The target was the Activator of Hsp90 ATPase homologue 1/2-like C-terminal domain-containing protein from Corynebacterium.

Target sequence: MDPATITLTVQLPTTPTRAFRALTRSSQLRQWFGDVLDYDRSLLVFGAGRQLTFISDGTIGQGQVTVFRPPSVLEYSWNNETLRFDLDAEGEETSLTFTNTIHGAEAAVIADAAGPEWEEALDRLRALFIEPPTTVDSGGVE

Starting nanobody, numbered sequentially like the target: QVQLQESGGGLVQAGGSLRLSCAASGSISRILYMGWYRQAPGKQREFVAISLPEITDYAGSVKGRFTISRDNAKNTVYLQMNSLEPEDTAVYYCNVRKFLFNYWGQGTQVTVSA

The predicted pose of the binder on its target:
């Protein structure tokens, strides 16, 4: 049974080190990764071989960091899927390639459905590094 | 919280039919898909059928015999199971996916006797 893969690339106007921090710090993950995850109760401490616990609406998922090479590579399992981020410096910017590997007979259908969700998430990630408007907003969280 | 309630399981002779239902309620916005999985004793849970807005798909072992359908007004999916075989005996689980999370019902037993 062949796995299916989602591969997306986004240009981030930041360094690989700052981009990698946004992939691994809970305070930054909560800004872009997705609002379904309970960031307060999940165990999202990234490091070589570290175990991860994902919590959403009472559902618990497990993962493990399988590649940890800051600032260039982060890969971890998410239940039976794999999430991988490759960061390459490109001048003063970073090219981030996201790869999601999905297993099972239904993998191709799931990948096609999930791709737009990941595009949306990566757009939010990119937005973290775009300079805010010159007008300070009273509710303005960077 | 997503809540899933399955019904329709039971005992049936080989060649017979059953119709499973799964109603989703609670935090049901942004559901990516709904589907059915099954787990026979001593085996891993396996895919049966998946329903997305534009696409349905089936495990090879059930194609032509099983049909998934959805009533969007009720947030309910159905699994029509025809030409049942003893090998279809399993606990059938409703599945809903939101983003990276899969939510599961309690399961409904289907038993197919020879």
């Amino acid at each position: 049974m062949d796995p299916a893969t989602i591969t997306l690339t986004v240009q981030l106007p930041t360094t690989p080190t700052r981009a990698f921090r946004a992939l691994t710090r809970s305070s930054q993950l909560r800004q872009w990764f997705g609002d379904v995850l309970d960031y307060d109760r999940s165990l999202l401490v990234f490091g070589a071989g570290r175990q991860l616990t994902f919590i959403s609406d009472g559902t618990i998922g497990q993962g493990q960091v399988t590649v940890f090479r800051p600032p260039s590579v982060l890969e971890y399992s998410w239940n039976n899927e794999t999430l991988r981020f490759d960061l390459d410096a490109e001048g003063e910017e970073t090219s981030l390639t996201f790869t999601n590997t999905i297993h099972g007979a239904e993998a191709a259908v799931i990948a096609d459905a999930a791709g737009p969700e990941w595009e949306e998430a990566l757009d939010r990630l990119r937005a973290l590094f775009i300079e805010p408007p010159t007008t300070v907003d009273s509710g303005g969280v960077e | 919280q997503v809540q899933l309630q399955e019904s329709g399981g039971g005992l049936v002779q080989a060649g017979g039919s059953l119709r499973l239902s799964c109603a989703a309620s609670g935090s049901i916005s942004r559901i990516l898909y709904m589907g059915w999985y099954r787990q026979a004793p001593g085996k891993q849970r396996e895919f049966v059928a998946i329903s997305l807005p534009e696409i349905t798909d089936y495990a090879g072992s059930v194609k032509g015999r099983f049909t998934i359908s959805r009533d969007n007004a009720k947030n309910t999916v159905y699994l029509q199971m025809n030409s049942l075989e003893p090998e279809d005996t399993a606990v059938y689980y409703c599945n809903v996916r939101k983003f990276l999370f899969n939510y599961w019902g309690q399961g409904t037993q289907v038993t197919v006797s020879a």

All structures and outcomes came from computational prediction, and none was measured.

## Candidate 1: L52F/D57F/L100I

Variant L52F/D57F/L100I was predicted to be a much better binder than the starting nanobody. In CDR2, F52 kept the leucine's contacts with V109 and A113 on a target helix, while F57 added target E106 to its existing contact with V109. Replacing an aspartate near a glutamate with a nonpolar ring plausibly suited this surface. In CDR3, I100 retained target F33, W78 and W118 but lost L83. No single change could be credited, and all three were carried forward as the reference against which later candidates were compared.

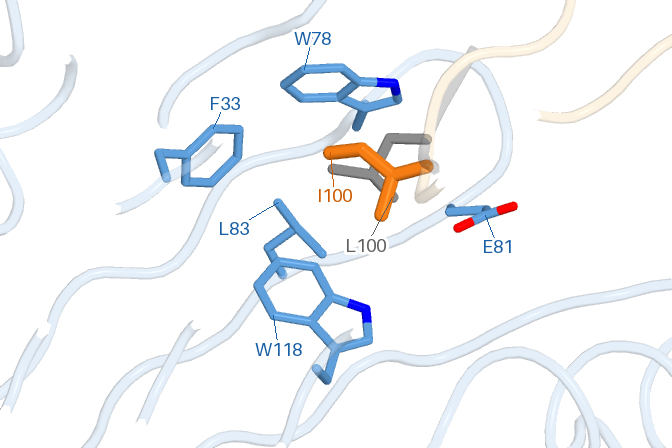
L100I near target F33, W78, L83 and W118, with the old side chain gray, the new one orange and target residues blue. Dashes in these pictures mark polar contacts in a single prediction; the discussion ignores those that don't recur across predictions.

## Candidate 2: Y33W/K98R/F101I

I would call Y33W/K98R/F101I a loss for predicted binding. In CDR1, W33 lay against target I110 as the tyrosine had. In CDR3, R98 formed a salt bridge with target D57, which the lysine had only grazed, and I101 kept target V36, S56 and W78 but lost L37. Binder F99 also lost a backbone hydrogen bond to target E117. The responsible change was unclear, and the reference was kept.

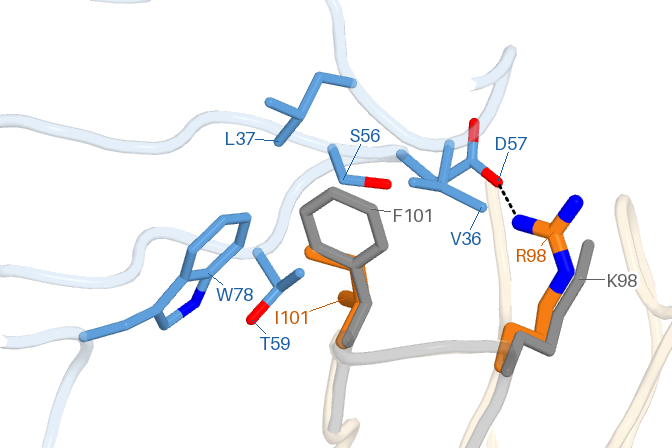
F101I and K98R near target V36, L37, S56, D57 and W78.

## Candidate 3: Y33K/F52H

Y33K/F52H rendered the binder far less potent in the prediction. K33 gave up the tyrosine's packing on target I110 for contact with A113 and a salt bridge to E117. H52 still touched target V109 and A113, but with a more polar ring. Both changes reduced the hydrophobic surface facing the helix, which the new charge pair apparently could not offset.

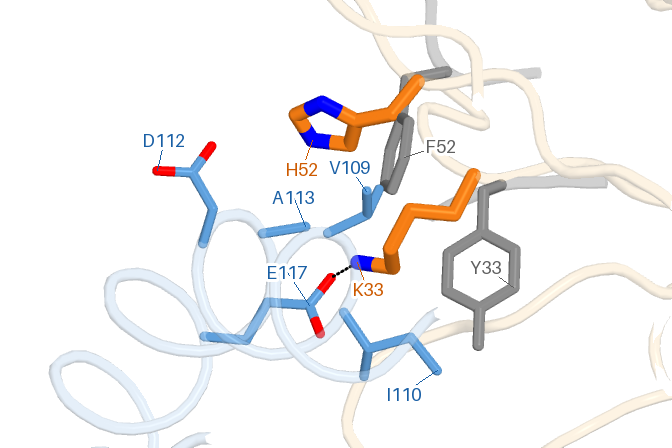
F52H and Y33K beside target V109, I110, A113 and E117.

## Candidate 4: F99W

Variant F99W behaved in the model as a binder equivalent to the reference. The CDR3 tryptophan preserved the phenylalanine's packing on target F33, E117 and W118 and reached G34, although the backbone hydrogen bond to E117 disappeared. The site seemed to accept a larger aromatic ring without rewarding it, and F99 was retained.

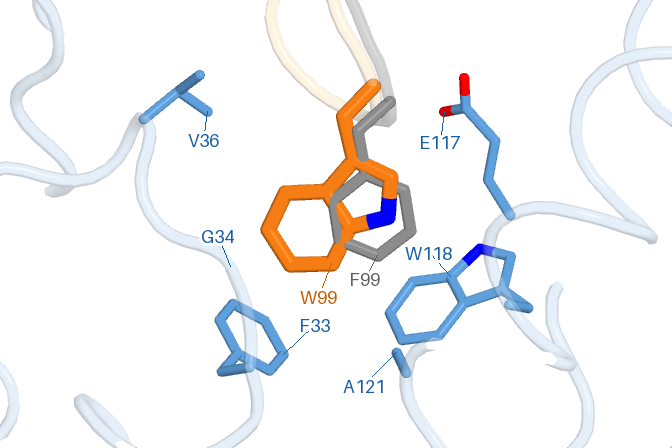
F99W among target F33, G34, E117 and W118.

## Candidate 5: S27N/R30Y/R97E

I judged S27N/R30Y/R97E a heavy loss for predicted binding. The complex could not be modelled reliably, so the new contacts were unknown. In the reference, CDR1 residue S27 had scarcely reached target D57, whereas R30 and the CDR3 residue R97 had formed salt bridges with target E120 and E81, respectively. Placing a glutamate opposite E81 would turn attraction into repulsion, a plausible but unisolated cause.

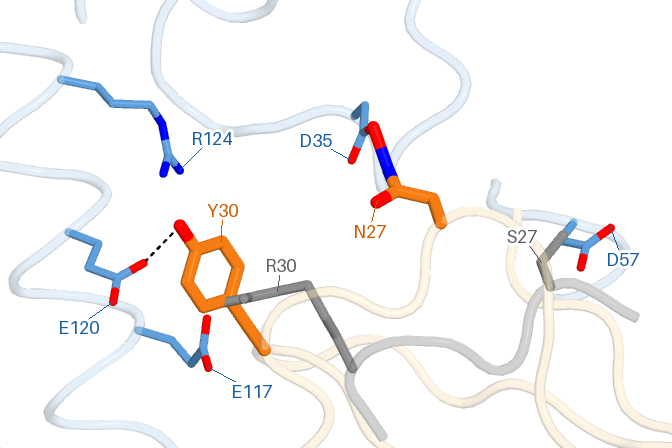
R30Y and S27N with target D57, E117 and E120.

## Candidate 6: F101L

F101L made the binder more potent by prediction and became the reference. The leucine kept target V36 and S56, relinquished L37 and W78, and gained T59. Nearby, binder N102 formed a backbone hydrogen bond to target T59, and binder Y103 came against target G58. A smaller aliphatic side chain may have let this end of CDR3 settle more comfortably along the target.

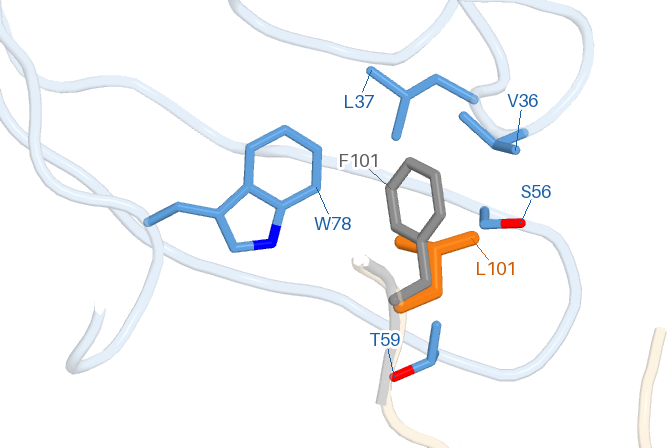
F101L with target V36, L37, S56, T59 and W78.

## Candidate 7: L32N

Variant L32N was modelled as a compromised binder. The CDR1 leucine had rested on target A113 and A114, whereas the asparagine made no lasting contact. Binder I50 and F52 also shifted their contacts along the helix. Alanine side chains offer an amide no hydrogen-bonding partner, so this patch probably needed a nonpolar neighbour.

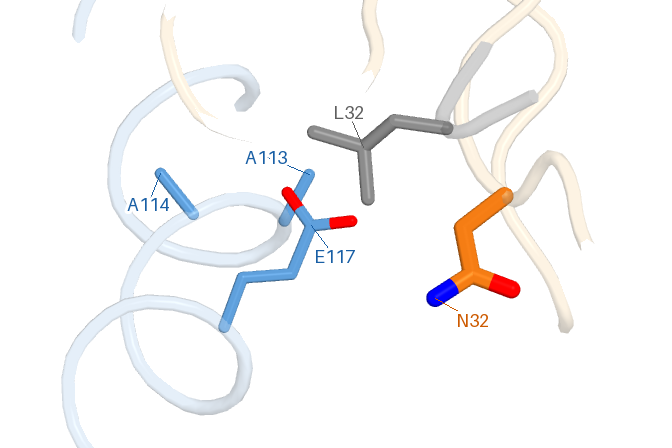
L32N opposite target A113, A114 and E117.

## Candidate 8: F99V

I would count F99V as a severe setback for predicted binding. In this reference the phenylalanine spanned target F33, V36, E117 and W118, but valine only brushed E117. Binder I100 also lost target L83, and binder residues 101 and 102 lost target T59. Valine was probably too short to fill the site, and the effect seemed to spread along CDR3.

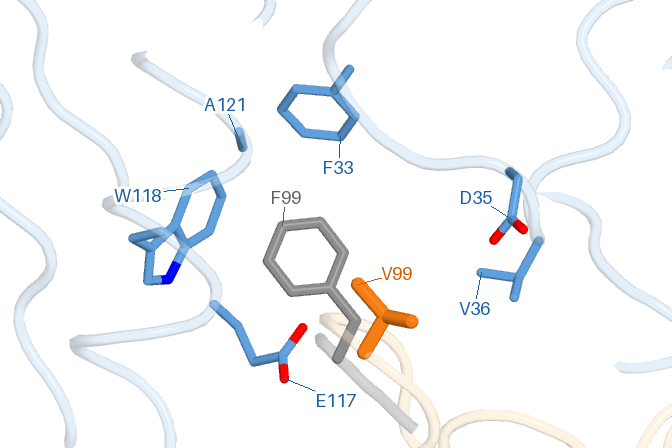
F99V with target F33, V36, E117 and W118.

## Candidate 9: Y33F/F99Y

Y33F/F99Y left the binder far less potent in the model. Binder F33 maintained the contact with target I110. Y99 formed hydrogen bonds to target R124 and the backbone of target F33, but of its former packing partners it kept only E117. The added hydroxyl may have drawn the ring out of its hydrophobic seat, although a cost from removing the hydroxyl at binder position 33 could not be excluded.

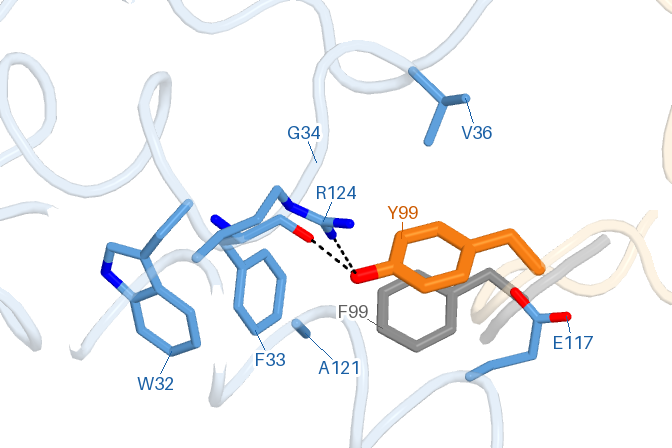
F99Y with target F33, V36, E117 and R124.

## Candidate 10: I50M/I100N

Variant I50M/I100N was predicted to be a severely compromised binder, and no dependable arrangement of the complex emerged. In the reference, I50 in CDR2 had contacted target E106 and I110, and I100 had lain against target F33, W78 and L83. A polar amide would be poorly suited to that hydrophobic cluster, but its effect could not be separated from that of the methionine.

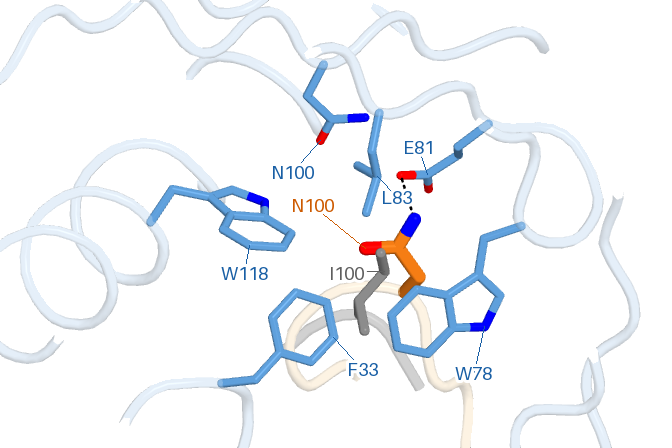
I100N near target F33, W78, L83 and W118.

## Candidate 11: R30K/N102Q

I would call R30K/N102Q neutral for predicted binding. K30 lost the arginine's salt bridges to target E117 and E120, keeping only a marginal contact with E117. In CDR3, Q102 preserved the hydrogen bond to target T59, as might be expected of a backbone interaction. The salt bridges therefore appeared dispensable, and the reference was unchanged.

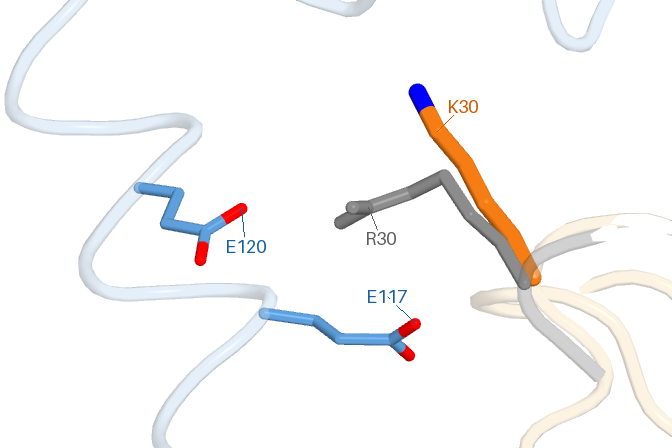
R30K beside target E117 and E120.

## Candidate 12: I50T/Y103G

I50T/Y103G rendered the binder much less potent by prediction. T50 made no consistent contact where isoleucine had met target E106 and I110. At the end of CDR3, G103 gave up the tyrosine's packing on target G58 and T59, and its two preceding residues also lost T59. Side-chain bulk was removed from two separate parts of the interface, and either loss could have mattered.

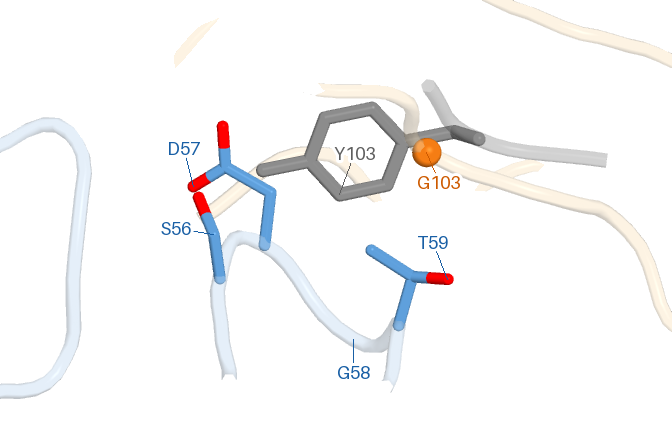
Y103G near target S56, D57, G58 and T59.

## Candidate 13: Y103K

Variant Y103K behaved in the model as a greatly weakened binder. The lysine formed a hydrogen bond to the backbone of target D57 but no longer covered G58 and T59. Further away, binder I50 lost target E106 and I110, and binder I100 lost target L83. The flat tyrosine ring may have helped position the whole nanobody in a way that a flexible, charged chain could not.

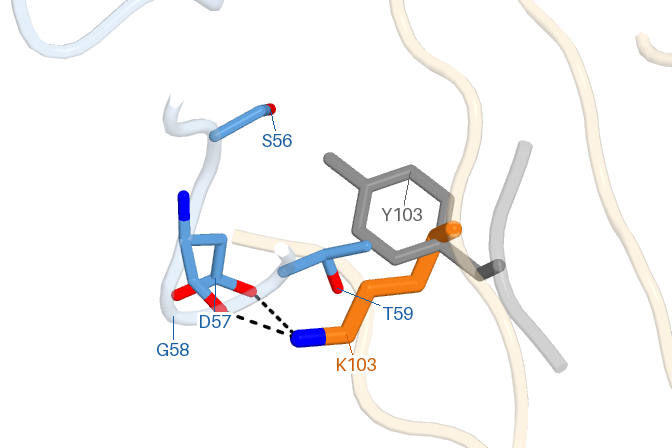
Y103K with target S56, D57, G58 and T59.

## Candidate 14: R30K/L101I

I judged R30K/L101I a gain for predicted binding, and it became the reference. K30 again gave up the salt bridges to target E117 and E120. I101 kept target V36 and S56 and exchanged T59 for W78, while binder N102 lost its hydrogen bond to target T59 and binder Y103 lost target G58. Because R30K had been part of a neutral pair, isoleucine packing on W78 was the likelier source of the gain, though it was not tested alone. Its presence in Candidate 2 had thus been a poor guide to its value.

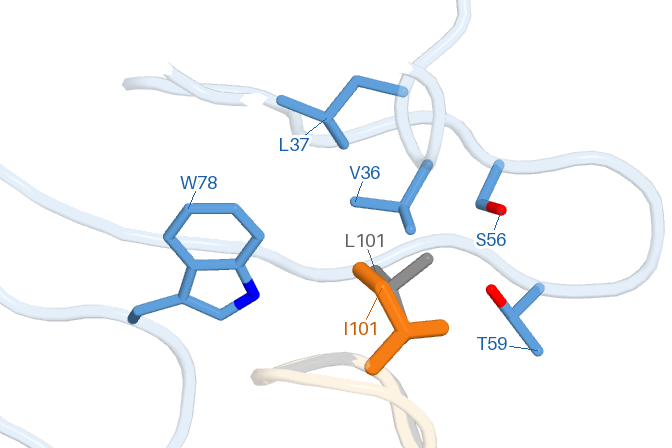
L101I with target V36, S56, T59 and W78.

## Candidate 15: F99L

F99L made the binder far less potent in the prediction. Leucine still reached target F33, E117 and W118 and added a backbone hydrogen bond to E117, but it lost V36. Binder L32 also left target A113 and A114, and binder I50 left target I110. Hydrophobicity alone seemed insufficient here, perhaps because a broad ring was needed to hold the surrounding loops in place.

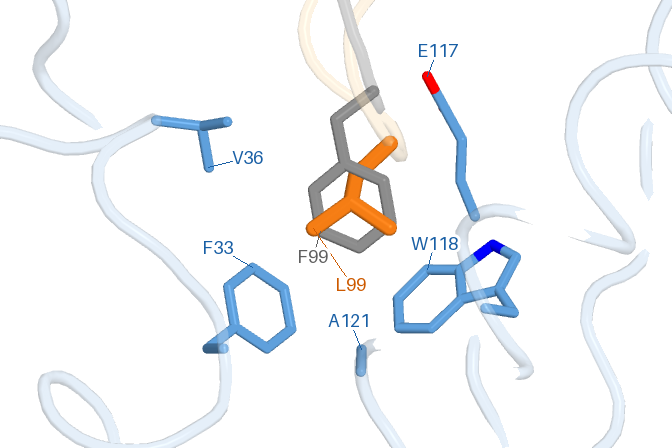
F99L among target F33, V36, E117 and W118.

## Candidate 16: L32Y

Variant L32Y was computed to be a much poorer binder. The tyrosine kept target A114 but traded A113 for E117, with no other contacts changing. So small a shift did not readily explain the size of the loss, although the ring may have been too bulky for the alanine patch.

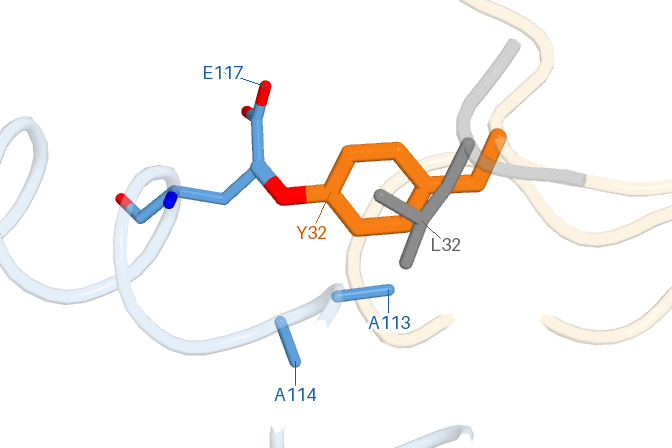
L32Y beside target A113, A114 and E117.

## Candidate 17: F99T

I would count F99T as a large loss for predicted binding. Like valine, threonine abandoned target F33, V36 and W118 and only skimmed E117. Binder I100 moved from target W78 and L83 toward E117 and W118. This suggested that the neighbouring residue drifted into the vacated space at the expense of its own site.

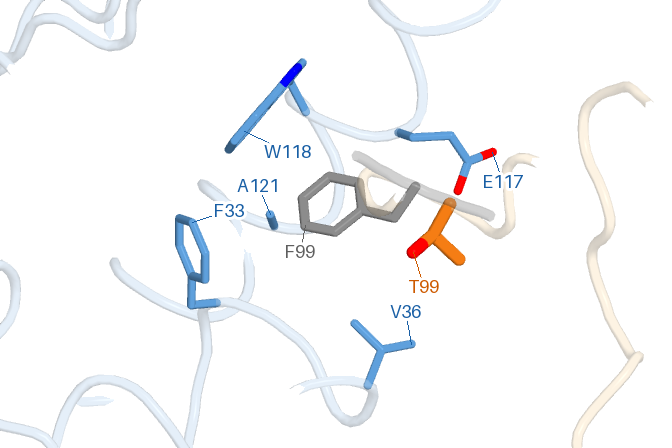
F99T with target F33, V36, E117 and W118.

## The resulting design

Candidate 14 was the best design overall, carrying R30K/L52F/D57F/L100I/F101I relative to the start. Its interface was modelled with confidence, and its predicted binding was far better than that of the starting nanobody.

Final sequence: QVQLQESGGGLVQAGGSLRLSCAASGSISKILYMGWYRQAPGKQREFVAISFPEITFYAGSVKGRFTISRDNAKNTVYLQMNSLEPEDTAVYYCNVRKFIINYWGQGTQVTVSA

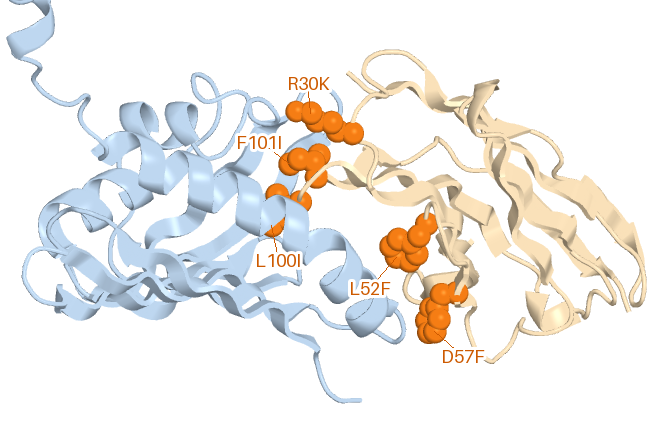
The final complex, with the target pale blue, the binder pale orange and side chains that differ from the start as orange spheres.

## What the predictions favored

The predictions favored a largely hydrophobic interface centred on CDR3. Binder position 99 needed a large aromatic side chain, phenylalanine or tryptophan, against target F33 and W118. The best design followed it with isoleucine at 100, on target W78 and L83, and isoleucine at 101, on target V36, S56 and W78. At 101, leucine had also outperformed phenylalanine. Tyrosine was preferred at 103, where it packed on target T59 and hydrogen-bonded to S56.

Along the target helix, the predictions favored leucine at binder position 32, opposite A113 and A114. Binder Y33, I50, F52 and F57 covered the stretch from target E106 to A113, though none of these positions was varied alone. Two polar interactions also persisted in the best design: framework Y37 with target E106, and binder R97 with target E81. The salt bridges of binder R30 appeared unnecessary.

The changes to avoid were smaller, nonaromatic residues at binder position 99, asparagine or tyrosine at 32, and lysine at 103. Combinations containing glutamate at 97, tyrosine at 99 or asparagine at 100 also fared poorly. Across the series, candidates that exchanged nonpolar packing for a new salt bridge or side-chain hydrogen bond were predicted to bind less well.